The starting design is an antibody Fv that settles onto a bacterial ferredoxin with loops from both chains. A computational score of the interface, not an experiment, lies behind every binding effect described here, and the structures are computed too.

Target: MPYVITEPCIGVKDASCVDVCPVDCIHTADEAEMYYIDPDSCIDCSACVNVCPVDAIYSTYDMPAGQERFEEVNAAFFRDRP

Starting design: VH: QVQLQESGPGLVKPSETLSLTCTVSGGSISDSRYWWGWIRQPPGKGLEWIGSIFYSGITLYNPSLKSRVTISVDTSKNQFSLKMNSMTAADTAVYYCARDGKYSRRSGYYGGSMELAYWGQGTLVTVSS VL: QSALTQPPSVSGAPGQRVAISCTGSSANLGRHKYVHWYQQLPRTAPKLLIYGNSNRPSGVPDRFSGSQSGTSASLVITGLQPEDEADYFCQSWDSSLSAFVFGTGTKVTVL

Modelled complex:
């Protein structure tokens, strides 16, 4: 199950997770409010979890209560990209 | 400026285990921005990624080699290592260590893994009886 | 068979333009994938030449340029110099092989 970036990333957009992703599956856009993990490309290595300064990143197995919608938020970013 | 240097034996007998160490200087192996990789090149041939390690011990392996490869890190020595079992003549190659990670951040560029800007000089490993 | 295929060789006279193709698939090139290029002089380690499809590291002359379109990438050398005689490799992540892959390599010969 892939990892998901959740609400604490909104308005922060710290790029530490991008730096550590071994497969370049973490993206954003200038107009976007957070970073997003591509669920189709994520290899479940978990390296991004410990580098996030706001603890925004979880596996889908460990999603905090109230953050479940971010699974779709991350996936939708990549479906709508050109 | 970060520098990498491979060390280990240049000759390995068939069926034996290769052990190589990469010593990192001018930078820290515990830098969370980077993974540390092993790449090999048979003489006159192309490059093959063997695997990469994050300082916490998280590893990625080329699936074609995974069954006989172990990569480890020793942060106290600023080193990472390659162990490859069951060596054959097909494993004769120059072995490189390299820093795996983003070269530079720029607007509009959000990838950055496997941008191998820093390589060791390489060490030839010959598998021969 | 090779995930990233390059022509085995290209050649040009000093001052001319050469182009090196890197042909892949949606698993390793295309949307959401980056290609990197390496120059390898004889008996030396590879050197990062182009990263993220088209960006030059510090110290790489602007006569080297990279591009990516569809499932193909290209490295172009303009104003070819004798010191550009080397092997060139493309590299990307291949999601179907779950591996970083390098292209088959191209030897550039300066005539």

Binder residues carry H: or L: for the heavy or light chain and are numbered sequentially along each. Target residues have no prefix.

H:Trp35 lies against Pro22, Cys45 and Ala47 and hydrogen-bonds to the Val20 backbone. CDR-H3 reaches Asp19, Asp24 and His27, while the light chain meets Val23 and the target's C-terminus.

## Alanine at H:54

H:Phe54, in CDR-H2, rests on Val20 and Ala47. Could H:Phe54→Ala cost the binder some grip?

Yes, the predicted grip loosens, and no reliable pose emerges. A methyl group is probably too small to cover this hydrophobic patch.

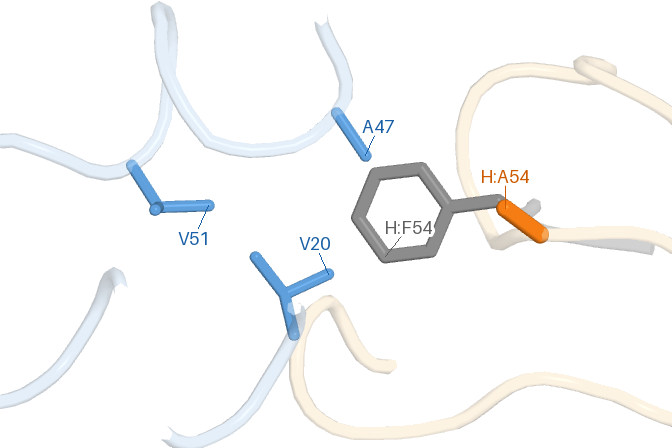
H:Phe54→Ala near Val20, Ala47 and Val51, with the old side chain gray, the new one orange and target residues blue. Dashes in these pictures mark polar contacts in a single prediction; the text goes by what most predictions agree on, which may be fewer bonds.

## Tyrosine at L:100

L:Phe100, in CDR-L3, grazes Pro22. What does L:Phe100→Tyr do to complex formation?

It is predicted to be strongly disfavoured. There is no trustworthy pose to inspect, but the added hydroxyl may be a polar intrusion into a nonpolar spot.

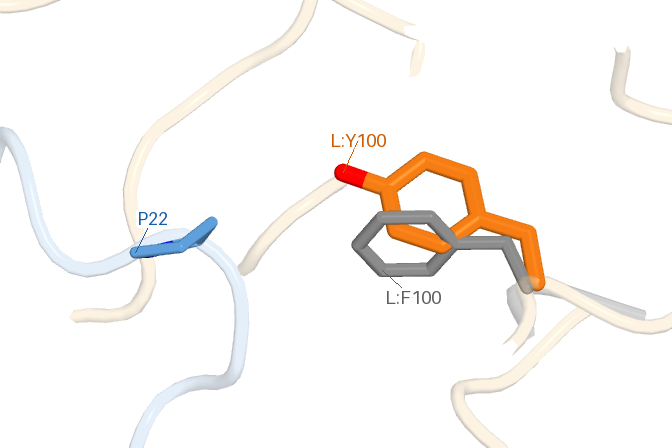
L:Phe100→Tyr beside Pro22, laid onto the earlier pose.

## Proline at H:105

H:Arg105, in CDR-H3, touches Ala15 and forms a salt bridge with Asp19. Is the effect of H:Arg105→Pro on affinity positive, negative or null?

Negative, in the model, and the pose becomes uncertain. Proline removes the charge and constrains the backbone, and either could be responsible.

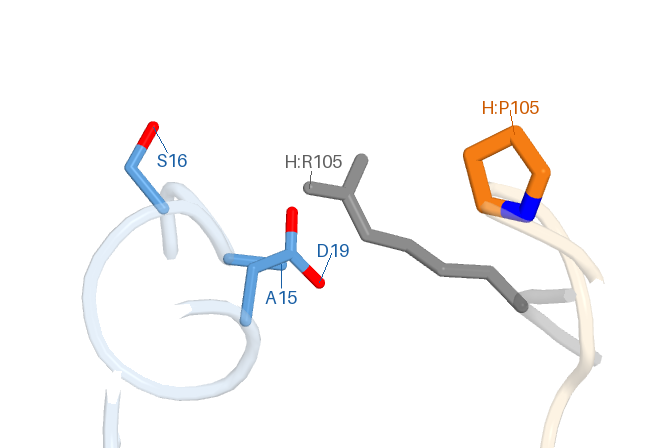
H:Arg105→Pro near Ala15, Ser16 and Asp19, laid onto the earlier pose.

## Methionine at H:58

H:Ile58, in CDR-H2, sits against Ala47. How would binding shift with H:Ile58→Met?

It is expected to weaken sharply, with no dependable pose. Both residues are hydrophobic, so isoleucine's compact, branched shape may be what matters.

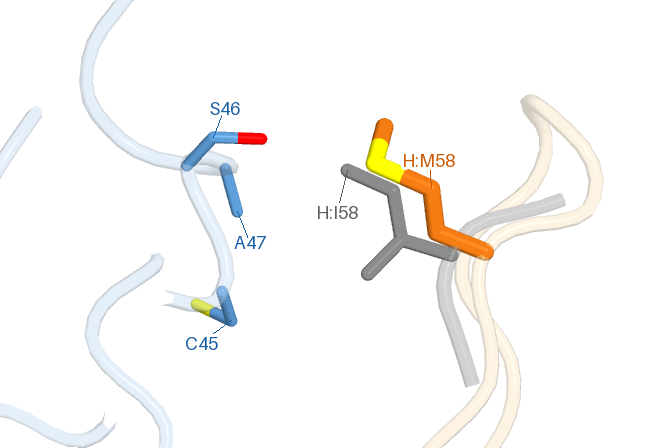
H:Ile58→Met near Cys45, Ser46 and Ala47, laid onto the earlier pose.

## Leucine at H:54

H:Phe54→Leu replaces the ring covering Val20 and Ala47. Does binding go up, go down or stay flat?

Predicted binding goes up, making this the best design so far. Leucine keeps both contacts. H:Lys102 gains a hydrogen bond to the Asp19 backbone and H:Met114 reaches Pro22, though H:Ile58 leaves Ala47. The patch seems to need more bulk than alanine offers, but no ring.

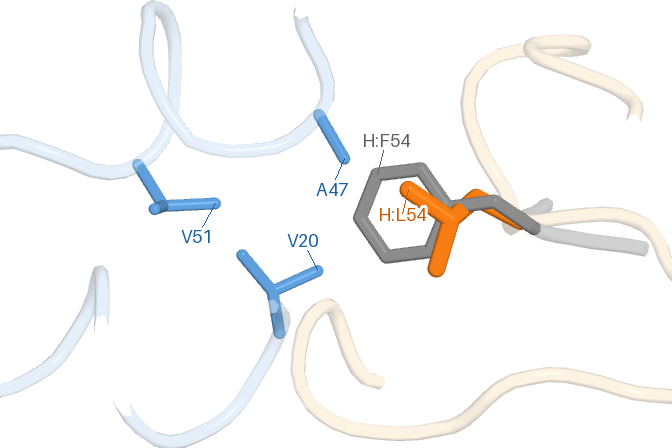
H:Phe54→Leu with Val20, Ala47 and Val51.

## Aspartate at H:113

In the leucine design, CDR-H3's H:Ser113 nestles against Val23 and Asp24. Could H:Ser113→Asp loosen the binder's hold?

Yes, the modelled hold loosens. Aspartate only brushes Cys21 and Pro22, plausibly because Asp24 repels it.

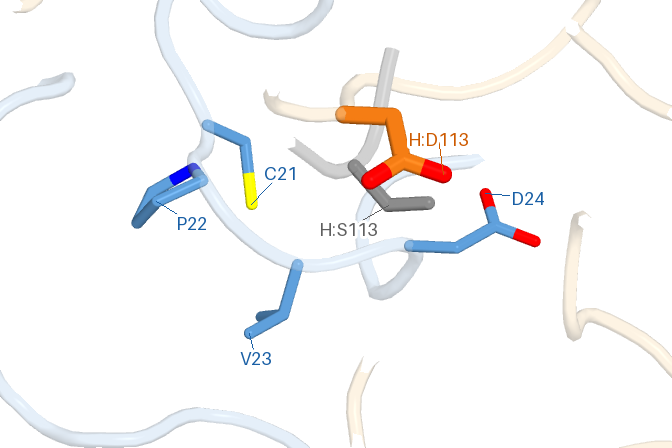
H:Ser113→Asp beside Cys21, Pro22, Val23 and Asp24.

## Edits across three loops

H:Ser104 has no lasting target contact, L:His32 skims His27, Asp38, Ser41 and Phe78, and L:Trp93 lies on Val23 and Ile43. What does H:Ser104→Gly + L:His32→Tyr + L:Trp93→Tyr do to complex formation?

It is predicted to be favoured, and all three edits carry forward. The pose shifts. L:Tyr32 meets Val23 and Ser41, hydrogen-bonding to the latter's backbone, while L:Tyr93 keeps tryptophan's partners and H:Gly104 stays out of contact. Closer light-chain packing may help, but no single edit can be credited.

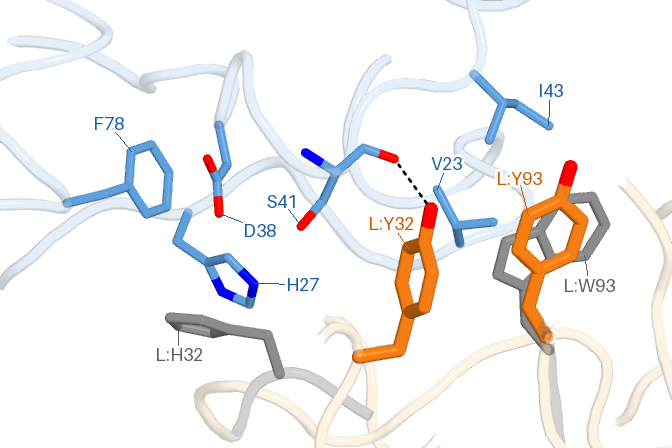
L:His32→Tyr + L:Trp93→Tyr among Val23, His27, Asp38, Ser41, Ile43 and Phe78.

## Serine at H:101

H:Gly101, in CDR-H3, makes no steady contact. Is the effect of H:Gly101→Ser on affinity positive, negative or null?

Essentially null, by prediction, so glycine stays. Serine also misses the target, and the loop apparently tolerates it.

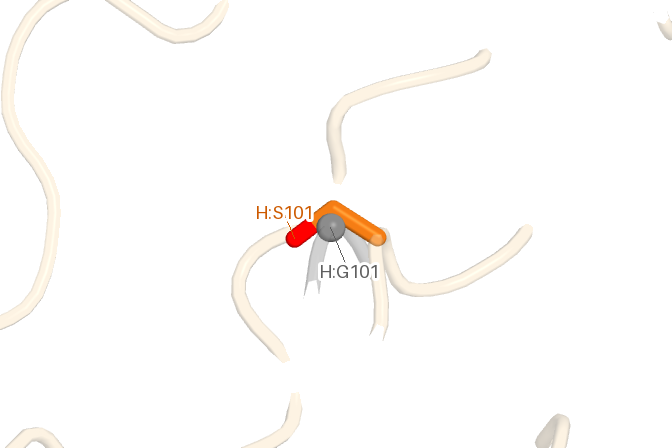
H:Gly101→Ser, with no target residue close enough to draw.

## Revisiting H:54, H:101 and L:93

H:Leu54 covers Val20 and Ala47, H:Gly101 is out of contact, and L:Tyr93 covers Val23 and Ile43. How would binding shift with H:Leu54→Phe + H:Gly101→Ser + L:Tyr93→Trp?

It would likely weaken. In a shifted pose, H:Phe54 trades Ala47 for Asp19, L:Trp93 keeps only Ile43, and H:Ser113 loses its hold on Cys21 and Pro22. Serine at H:101 was neutral alone, so suspicion falls on the larger rings, whose effects are not separated here.

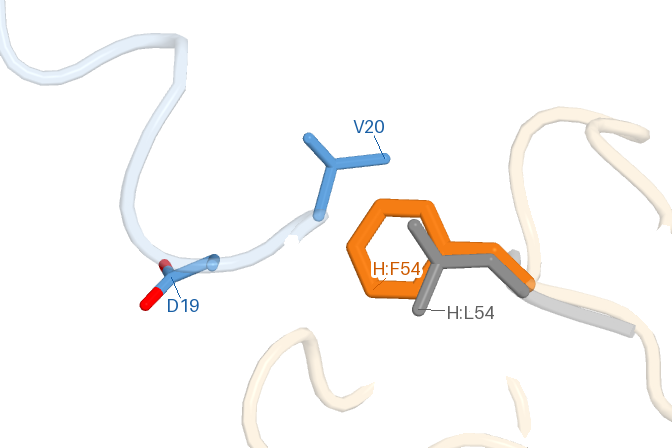
H:Leu54→Phe near Asp19 and Val20, with the old binder laid onto the new pose.

## Alanine at H:115

H:Glu115, in CDR-H3, has no regular partner on the target. With H:Glu115→Ala, is binding up, down or flat?

Up, in the calculation, and this becomes the best design so far. Alanine makes no contact either, but H:Lys102 reaches Asp19, H:Tyr110 reaches Val18 and the H:Ser113 backbone bonds to Asp24, while H:Leu54 slips off Val20. Shedding a negative charge may suit this acidic target, or the loop may simply settle better.

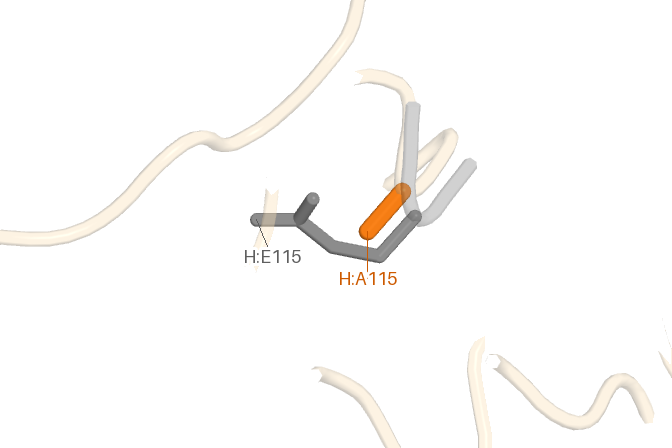
H:Glu115→Ala, with no target residue within drawing range.

## Isoleucine at L:29

L:Leu29, in CDR-L1, stays clear of the target. Could L:Leu29→Ile cost any grip?

No, the predicted grip stays much as before, and leucine is kept. Isoleucine also makes no contact. Nearby, L:Arg31 switches from the Asp40 backbone to those of Arg81 and Pro82, and L:Tyr32 moves toward His27, apparently an even exchange.

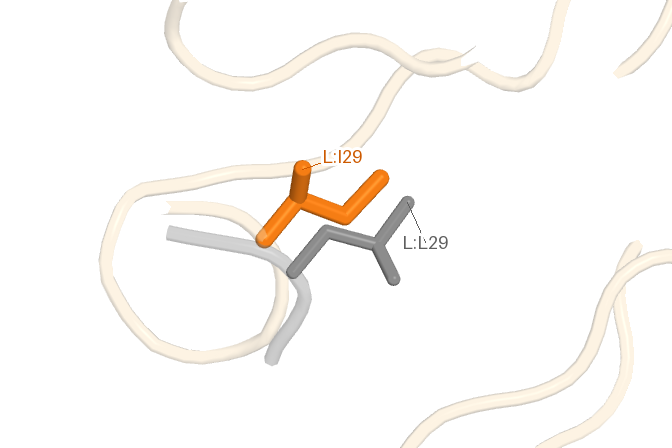
L:Leu29→Ile, with no target residue near enough to show.

## Lysine at L:100

L:Phe100 now rests on Pro22. What does L:Phe100→Lys do to complex formation?

It is predicted to be disfavoured. Lysine hydrogen-bonds to the Pro22 backbone but gives up the packing, and H:Tyr110 loses its contacts with Val18 and Thr28. Like the tyrosine result, this suggests a preference for a nonpolar side chain.

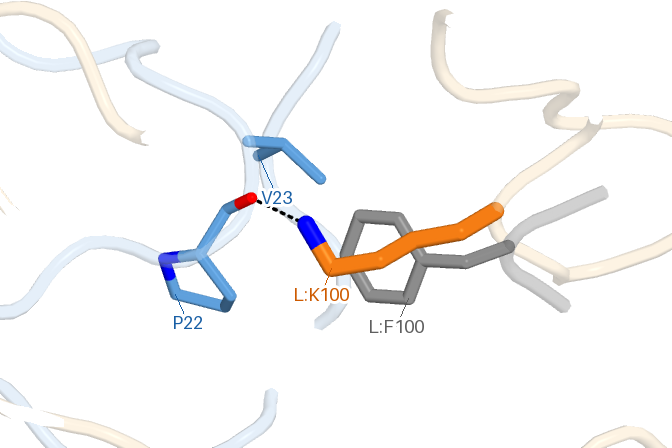
L:Phe100→Lys beside Pro22 and Val23.

## Edits at H:35, H:111 and H:113

H:Trp35 bonds to the Val20 backbone and covers Pro22 and Ala47. H:Gly111 grazes Asp24, and H:Ser113 hydrogen-bonds to Asp24 and the Cys21 backbone. Is the effect of H:Trp35→Leu + H:Gly111→Asn + H:Ser113→Val on affinity positive, negative or null?

Strongly negative, as modelled, with no convincing pose. Leucine and valine cannot form the side-chain hydrogen bonds of the residues they replace, and asparagine may crowd the loop. Which change matters most is unresolved.

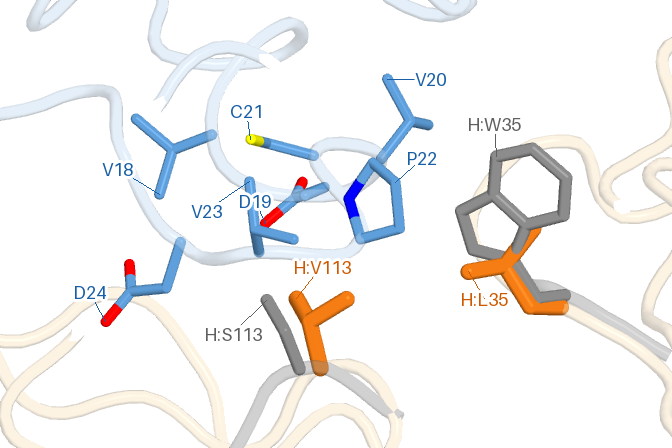
H:Ser113→Val + H:Trp35→Leu along the target stretch from Val18 to Asp24.

## Methionine at L:32

L:Tyr32, in CDR-L1, touches Val23 and Ser41 and bonds to the Ser41 backbone. How would binding shift with L:Tyr32→Met?

It would probably strengthen, giving a new best design so far. Methionine lies against Cys25, His27, Asp38 and Phe78, and L:Arg31 leaves Asp40 for the backbones of Phe78, Arg81 and Pro82. A flexible side chain seems to fill this site, which histidine only skimmed and tyrosine largely bypassed.

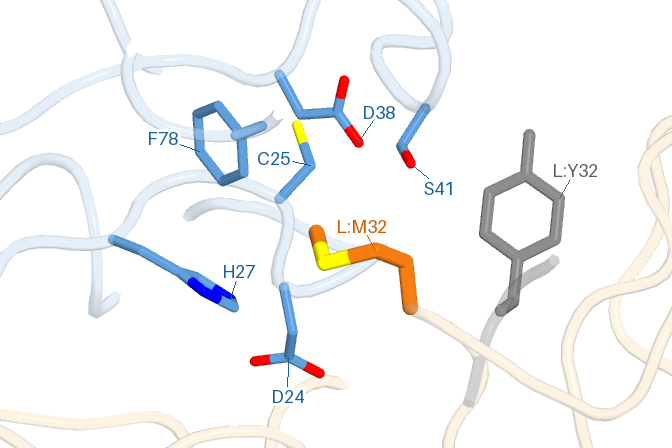
L:Tyr32→Met among Asp24, Cys25, His27, Asp38, Ser41 and Phe78, with the old binder laid onto the new pose.

## Lysine at H:105

H:Arg105 now only brushes Ala15, Val18 and Asp19. Does H:Arg105→Lys send binding up, down or leave it flat?

Predicted binding is about flat, so arginine remains. Lysine touches Ala15 and Asp19 and bonds to Asp19 through its own backbone. Unlike proline, it preserves the charge and backbone freedom, which may be enough.

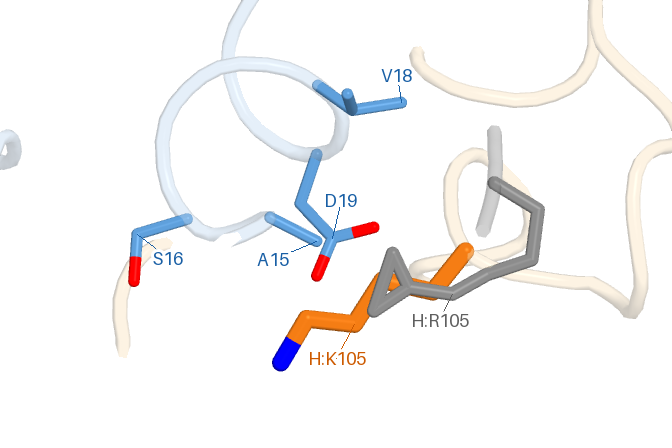
H:Arg105→Lys near Ala15, Ser16, Val18 and Asp19.

## Edits at H:32, H:33 and H:110

H:Ser32 skims Val20 and Val51, and H:Arg33 skims Asp19 and Val20. H:Tyr110 lies on Val18 and His27 and bonds to the Thr28 backbone. Could H:Ser32→Gln + H:Arg33→Glu + H:Tyr110→Trp cost some grip?

No, the computed grip hardly changes, and the edits are not kept. Glutamine makes no steady contact, glutamate meets Val51, and tryptophan covers Val18, His27 and Thr28 without the hydrogen bond. These positions may be tolerant, or gains and losses may cancel.

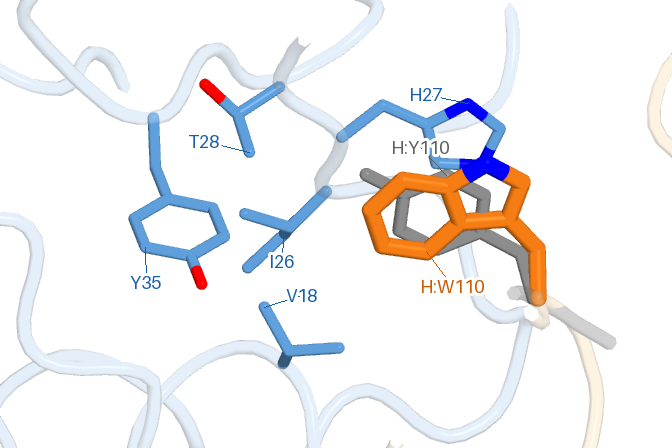
H:Tyr110→Trp with Val18, Ile26, His27, Thr28 and Tyr35.

## What this ferredoxin wants

The best design overall carries H:Phe54→Leu + H:Ser104→Gly + H:Glu115→Ala + L:His32→Met + L:Trp93→Tyr. It is predicted to bind far better than the start, with a confidently modelled interface.

Final design: VH: QVQLQESGPGLVKPSETLSLTCTVSGGSISDSRYWWGWIRQPPGKGLEWIGSILYSGITLYNPSLKSRVTISVDTSKNQFSLKMNSMTAADTAVYYCARDGKYGRRSGYYGGSMALAYWGQGTLVTVSS VL: QSALTQPPSVSGAPGQRVAISCTGSSANLGRMKYVHWYQQLPRTAPKLLIYGNSNRPSGVPDRFSGSQSGTSASLVITGLQPEDEADYFCQSYDSSLSAFVFGTGTKVTVL

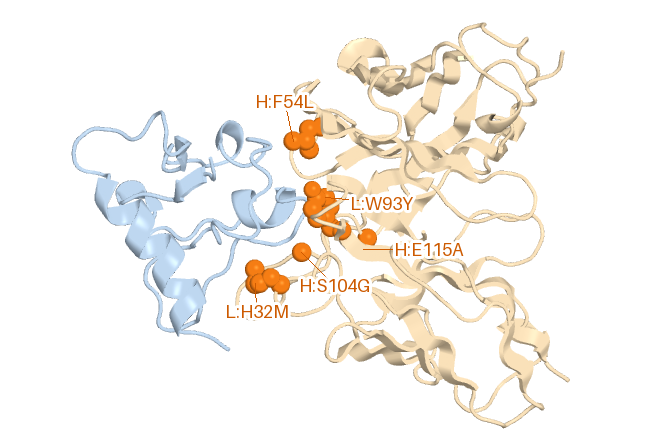
The final complex, with the target pale blue, the binder pale orange and side chains that differ from the start as orange spheres.

The predictions favour a nonpolar cover over Pro22, Val23, Ile43 and Ala47, supplied by H:Trp35, H:Leu54, H:Leu60, H:Met114, L:Tyr93 and L:Phe100. Fit matters: H:54 prefers a medium aliphatic side chain, H:58 prefers isoleucine to methionine, and L:32 does best with flexible methionine beside Cys25 and Phe78.

Around that cover, they favour a small hydrogen-bonding serine at H:113 facing Asp24, an aromatic at H:110 by His27, and basic residues near Asp19. L:Arg31 holds the target's C-terminal backbone, and H:115 does better as alanine than glutamate.

The predictions argue against polar groups at L:100, an acid at H:113, proline at H:105, alanine at H:54, and replacing H:Trp35, H:Gly111 and H:Ser113 together.